Researcher: The target is endoribonuclease VapD from Pseudomonadota.

Target sequence: MFAIAFDLVVADTTKNHPKGVAQAYADIRNTLTRFGFEWRQGSLYTTDKDDLANLFAAIMALKALPWFPASVRDIRAFKIEHWSDFTTLVKN

Starting nanobody, numbered sequentially along the chain: QLQLVESGGGLVQAGGSMRLSCAASGSIIGYVMGWHRQAPGKQRELVAAIYDGNTHYDDSVKGRFTISRDNTKNTVYLQMNSLKVEDTAVYYCARKDLEEPYKKYWGQGTQVTVSS

Modeller: All structures and binding effects here are computed predictions, not laboratory measurements.

Researcher: What does T55V+P101Q do to the binder?

Modeller: T55 in CDR2 only grazes target F56, while P101 in CDR3 rests on target R34 and F35. Predicted affinity falls sharply, and the variant has no reliable binding pose. Losing proline's packing and rigidity may be responsible, but the two effects cannot be separated. The starting design remains the parent sequence.

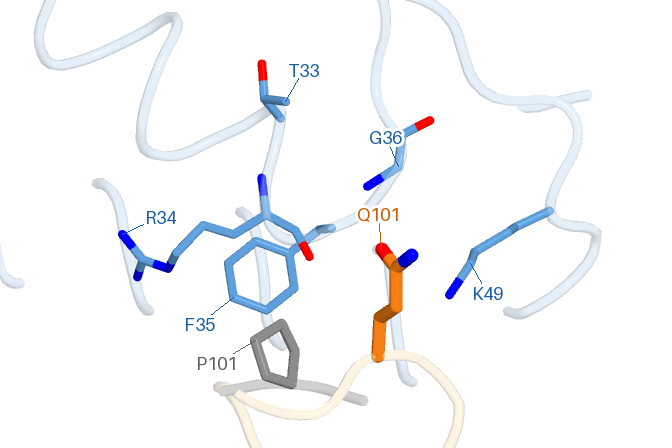
P101Q near target R34 and F35, with the old side chain gray, the new one orange and target residues blue. Each close-up shows one of several predicted models, with close polar atoms joined by dashes; the description keeps to bonds found in a majority of the models.

Researcher: And H56F+K104R?

Modeller: Binder H56 in CDR2 lies against target L52 and F56, and K104 in CDR3 brushes target A53. This variant ranks higher and becomes the parent sequence. Binder F56 keeps the same partners, R104 forms a salt bridge with target D51, and binder K96 now contacts target A57. Phenylalanine probably suits the nonpolar patch better, and arginine may reach the carboxylate more readily; either could drive the gain.

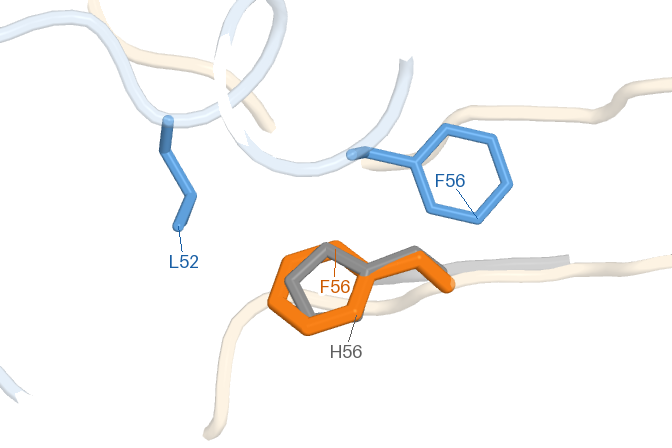
H56F beside target L52 and F56.

Researcher: What about K96R+R104K, both in CDR3?

Modeller: K96 contacts target N54 and A57, and R104 pairs with target D51. Computed binding is essentially unchanged, so neither substitution is kept. Both new residues form salt bridges with D51, and R96 also touches target A53 and hydrogen-bonds to target N54. A second positive charge on the same carboxylate may add little.

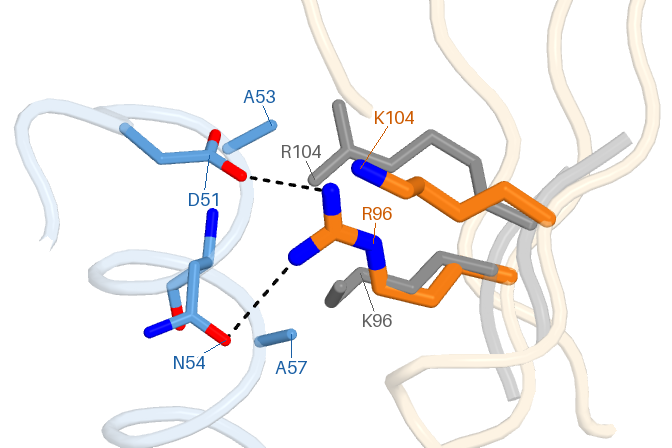
K96R+R104K with target D51, A53, N54 and A57.

Researcher: How does N54S+F56D fare in CDR2?

Modeller: Binder N54 touches target M60 and K63, hydrogen-bonding to the latter, and binder F56 covers target L52 and F56. The result is a much poorer predicted binder. S54 preserves the hydrogen bond and the M60 contact, but D56 loses L52, and binder K96 loses target N54. The likeliest cost is a charged aspartate against a hydrophobic surface.

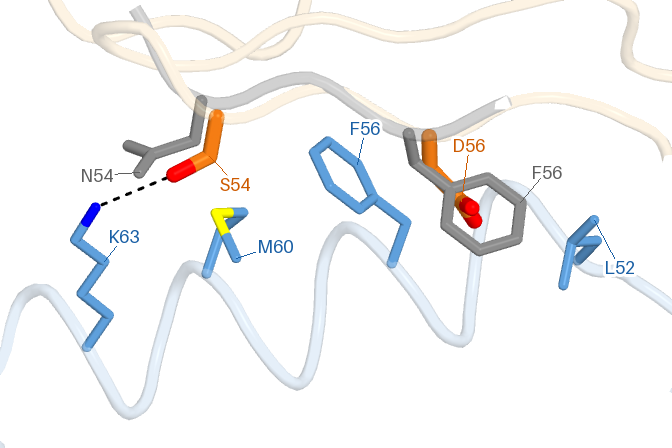
N54S+F56D with target L52, F56, M60 and K63.

Researcher: And N54Y+F56Y at those same positions?

Modeller: Again, the asparagine starts on target M60 and K63, and the phenylalanine on target L52 and F56. This pair ranks lower. Y56 retains both partners, whereas Y54 touches only K63, without the hydrogen bond. That suggests tyrosine is too large for the polar contact made by binder position 54.

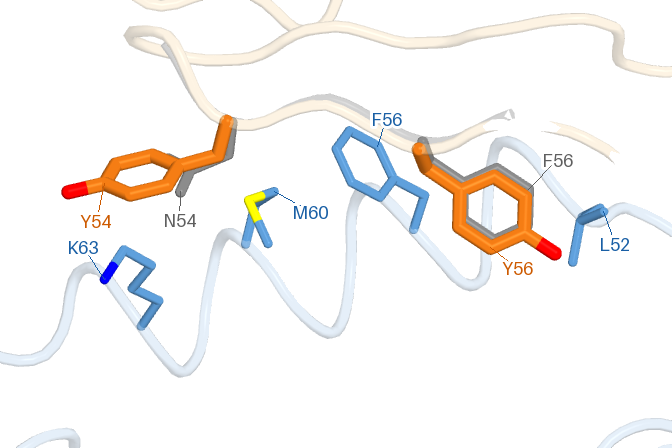
N54Y+F56Y among target L52, F56, M60 and K63.

Researcher: What happens with F56N+L98I?

Modeller: Binder F56 sits on target L52 and F56. L98 in CDR3 nestles among target F35, A57, M60 and A61, with a backbone hydrogen bond to target R34. Computed binding goes down. N56 loses L52, while I98 keeps the hydrogen bond but loses F35 and M60. A small polar residue probably covers the L52 patch poorly, though this trial alone cannot apportion the loss.

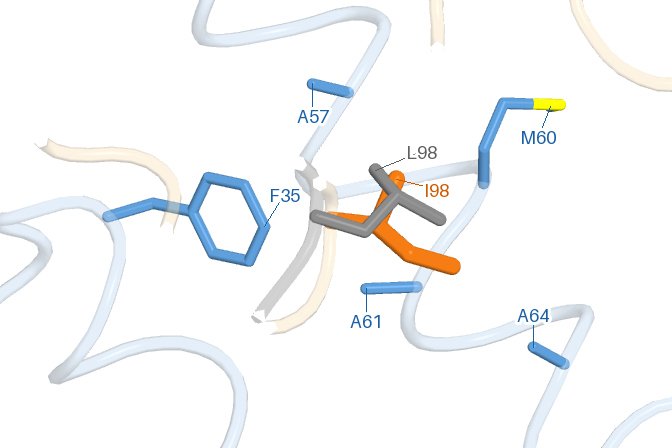
L98I with target F35, A57, M60 and A61.

Researcher: What is the effect of A49W+R104K?

Modeller: A49 in CDR2 touches target F56, and R104 pairs with target D51. The predicted effect is strongly negative, and no dependable pose emerges. Since lysine at 104 is tolerated in other designs, the likely problem is tryptophan's bulk in a space occupied by a methyl group.

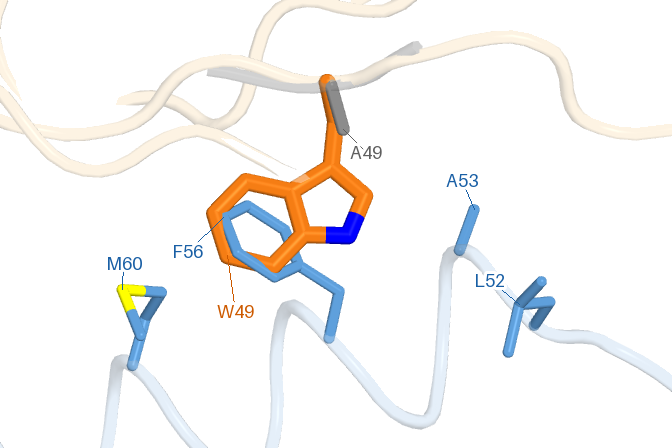
A49W laid onto the parent sequence's pose, near target L52, A53, F56 and M60.

Researcher: How about K96L+R104D?

Modeller: K96 lies against target N54 and A57, with R104 bridging to target D51. The variant ranks far lower and cannot be placed on the target with confidence. It removes two positive charges and adds a negative one near D51, so unfavorable electrostatics plausibly contribute.

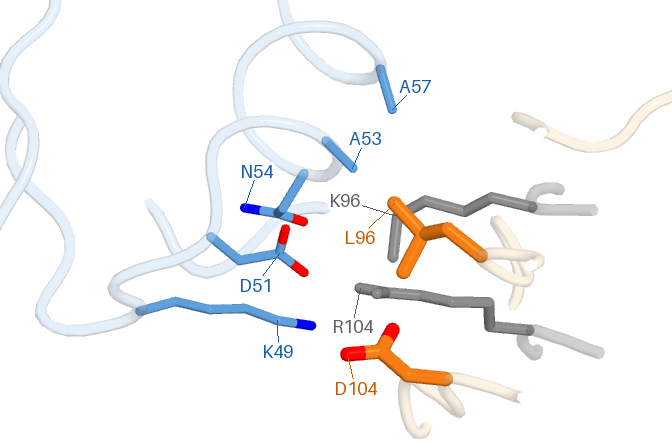
K96L+R104D near target D51, A53, N54 and A57.

Researcher: What comes of V32Y+P101W?

Modeller: V32 in CDR1 contacts target F56 and A57, and P101 meets target R34 and F35. Predicted affinity falls steeply. The pose is too uncertain to assign contacts, but either large aromatic could crowd a place where a compact residue fits.

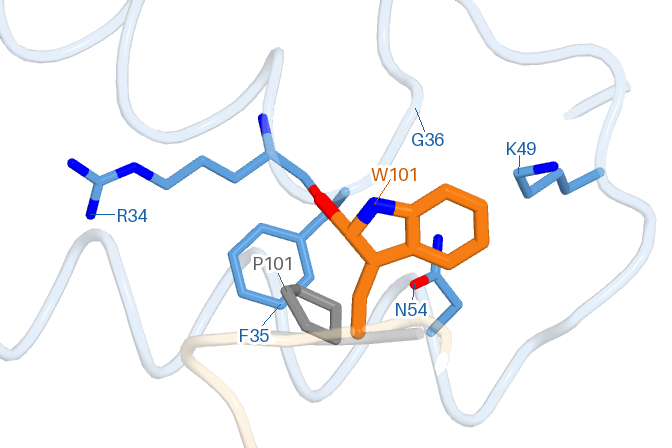
P101W near target R34, F35 and G36.

Researcher: And T55I+L98I?

Modeller: T55 skims target F56, while L98 contacts target F35, A57, M60 and A61 and bonds to R34 through the backbone. The ranking hardly moves, and the parent sequence stays. I55 remains peripheral, and I98 keeps R34, A57 and A61. Isoleucine appears adequate at 98 despite losing F35 and M60, which points toward F56N as the earlier liability.

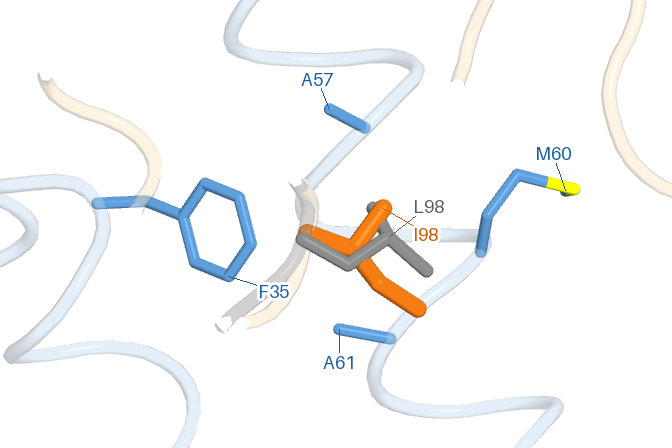
L98I among target F35, A57, M60 and A61.

Researcher: Where does K96Y+R104T land?

Modeller: K96 touches target N54 and A57, and R104 supplies the salt bridge to target D51. Computed binding goes down a long way, leaving no trustworthy pose. Threonine cannot replace that charge pair, and tyrosine may be too bulky at 96; both could matter.

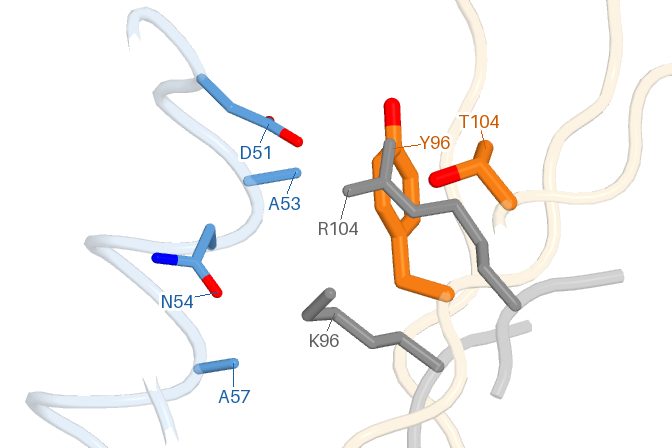
K96Y+R104T with target D51, A53, N54 and A57.

Researcher: What about K96I+Y102E?

Modeller: K96 rests on target N54 and A57, while Y102, also in CDR3, has no consistent target contact. Predicted affinity rises, and both substitutions enter the parent sequence. I96 sits against target A53 and A57, and E102 lightly touches target R34. Isoleucine may suit the alanine methyl groups, and glutamate may be attracted to the arginine, but neither contribution is isolated.

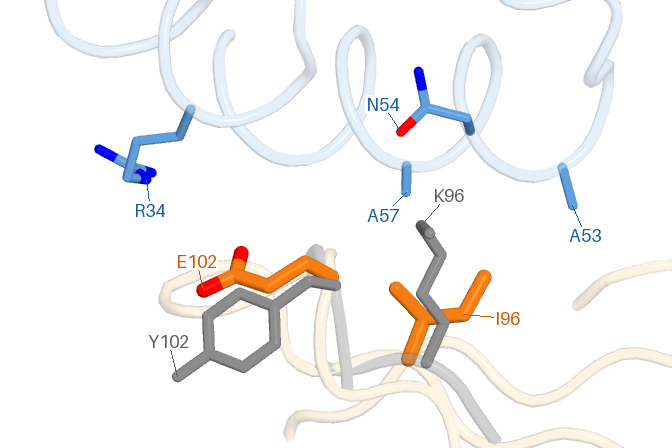
K96I+Y102E with target R34, A53, N54 and A57.

Researcher: How does I96M+L98Y compare with that?

Modeller: I96 covers target A53 and A57, and L98 has its hydrophobic contacts and backbone bond to target R34. This is a far poorer predicted binder. M96 retains only A53. Y98 reaches target A64 but loses M60 and the hydrogen bond, and binder P101 loses R34. The larger ring may displace CDR3, although methionine could share the blame.

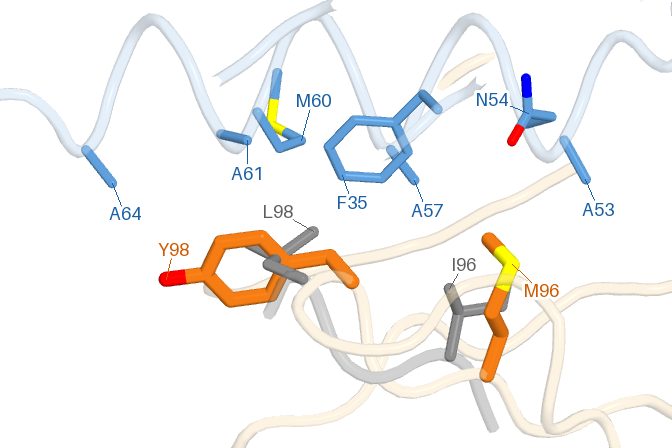
I96M+L98Y with target F35, A53, A57, M60, A61 and A64.

Researcher: What does N54S+L98I give?

Modeller: Binder N54 touches target M60 and hydrogen-bonds to K63; L98 lies among target F35, A57, M60 and A61. Computed binding stays about level, so the pair is not adopted. S54 preserves both interactions. I98 holds only A61 and the backbone bond to target R34, while binder V32 gains M60. Serine seems able to do asparagine's job here.

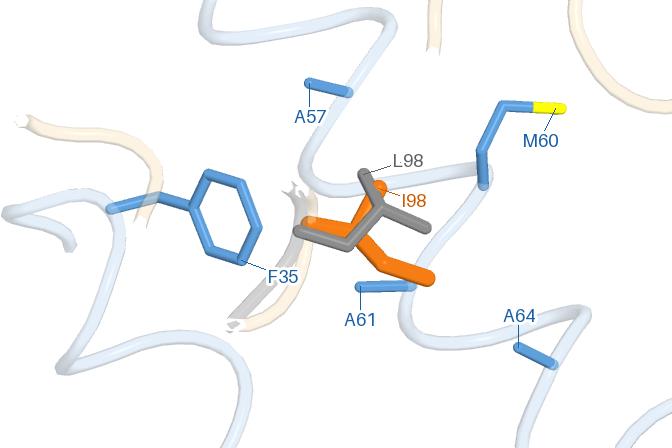
L98I beside target F35, A57, M60, A61 and A64.

Researcher: And F56L+E99Y?

Modeller: Binder F56 contacts target L52 and F56, and E99 in CDR3 forms a salt bridge with target R34. The predicted effect is neutral, leaving the parent sequence in place. L56 keeps both partners, Y99 lies against R34, and binder L98 loses target F35. Position 56 apparently needs no aromatic ring, and tyrosine's packing may offset the lost salt bridge.

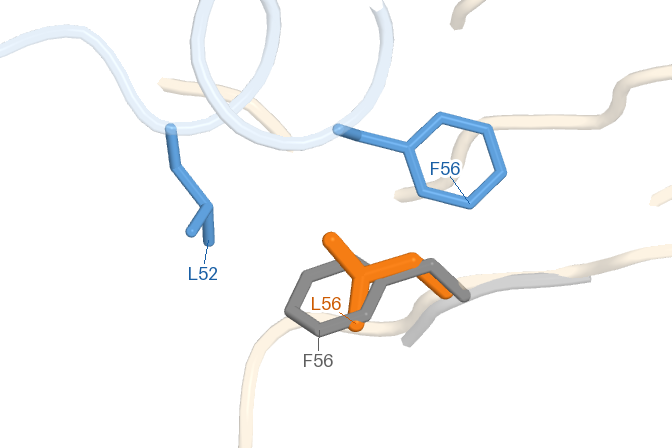
F56L beside target L52 and F56.

Researcher: How does F56Y+L98I do?

Modeller: Binder F56 meets target L52 and F56, and L98 meets target F35, A57, M60 and A61. The variant ranks about the same and is not carried forward. Y56 retains its partners, and I98 keeps A57, A61 and the backbone bond to target R34. Tyrosine's ring seems sufficient at 56, suggesting that N54Y explains the drop with N54Y+F56Y.

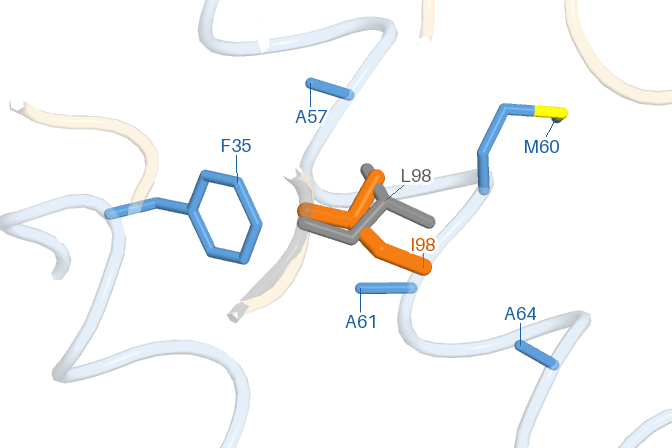
L98I near target F35, A57, M60 and A61.

Researcher: What happens with F56L+R104D?

Modeller: Binder F56 lies on target L52 and F56, and R104 pairs with target D51. Predicted affinity falls. L56 maintains the packing, but D104 makes no lasting target contact. Because F56L is tolerated alongside E99Y, the charge reversal is the probable cause.

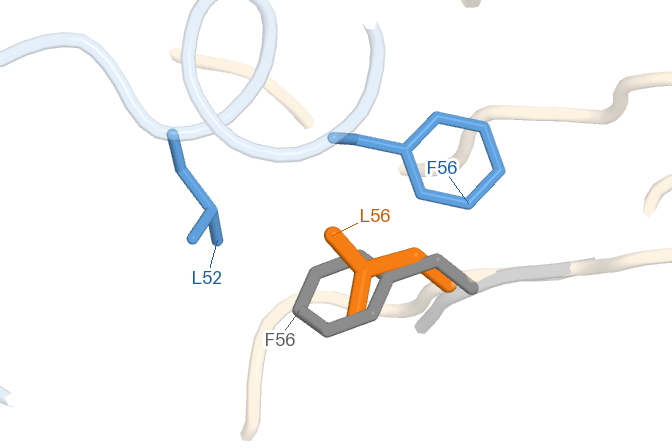
F56L with target L52 and F56.

Researcher: And L98I+R104Y?

Modeller: L98 touches target F35, A57, M60 and A61, while R104 bridges to target D51. The predicted effect is negative. I98 keeps A57, A61 and the backbone bond to target R34, and Y104 hydrogen-bonds to D51. With L98I tolerated elsewhere, a neutral hydrogen bond seems an inadequate replacement for the salt bridge.

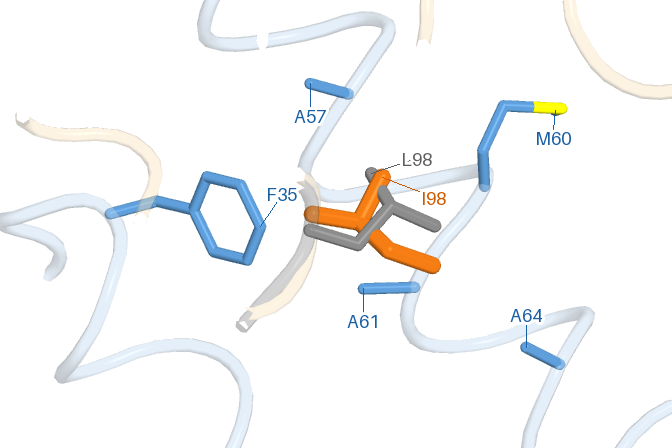
L98I amid target F35, A57, M60, A61 and A64.

Researcher: Which design is best overall?

Modeller: The one carrying H56F+K96I+Y102E+K104R. It ranks far higher than the start, and its interface is predicted with confidence.

Its sequence is: QLQLVESGGGLVQAGGSMRLSCAASGSIIGYVMGWHRQAPGKQRELVAAIYDGNTFYDDSVKGRFTISRDNTKNTVYLQMNSLKVEDTAVYYCARIDLEEPEKRYWGQGTQVTVSS

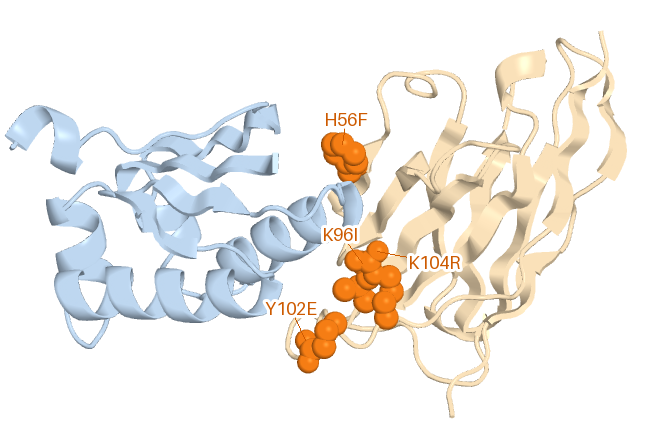
The whole final complex, with the target pale blue, the binder pale orange and side chains that differ from the start as orange spheres.

Researcher: What does this target want from a binder?

Modeller: The predictions favor close hydrophobic packing across the target's helical surface at F35, L52, A53, F56, A57, M60 and A61. Binder position 56 suits phenylalanine, with leucine or tyrosine tolerated, and 98 suits leucine or isoleucine. Isoleucine at 96 is favored together with glutamate at 102. Binder V32, A49 and P101 provide compact contacts, supported by framework L46 and CDR2 Y51, neither of which is varied here.

Around that surface, the predictions favor a positive residue at binder 104 for target D51, a small hydrogen-bonding residue at binder 54 for target K63, and the backbone bond from binder 98 to target R34. The salt bridge from binder E99 appears replaceable.

They disfavor aspartate or asparagine at binder 56, loss of the positive charge at 104, replacement of P101, and large aromatics at 32, 49, 54, 96 or 98. Because the substitutions come in pairs, each single-position preference remains an inference.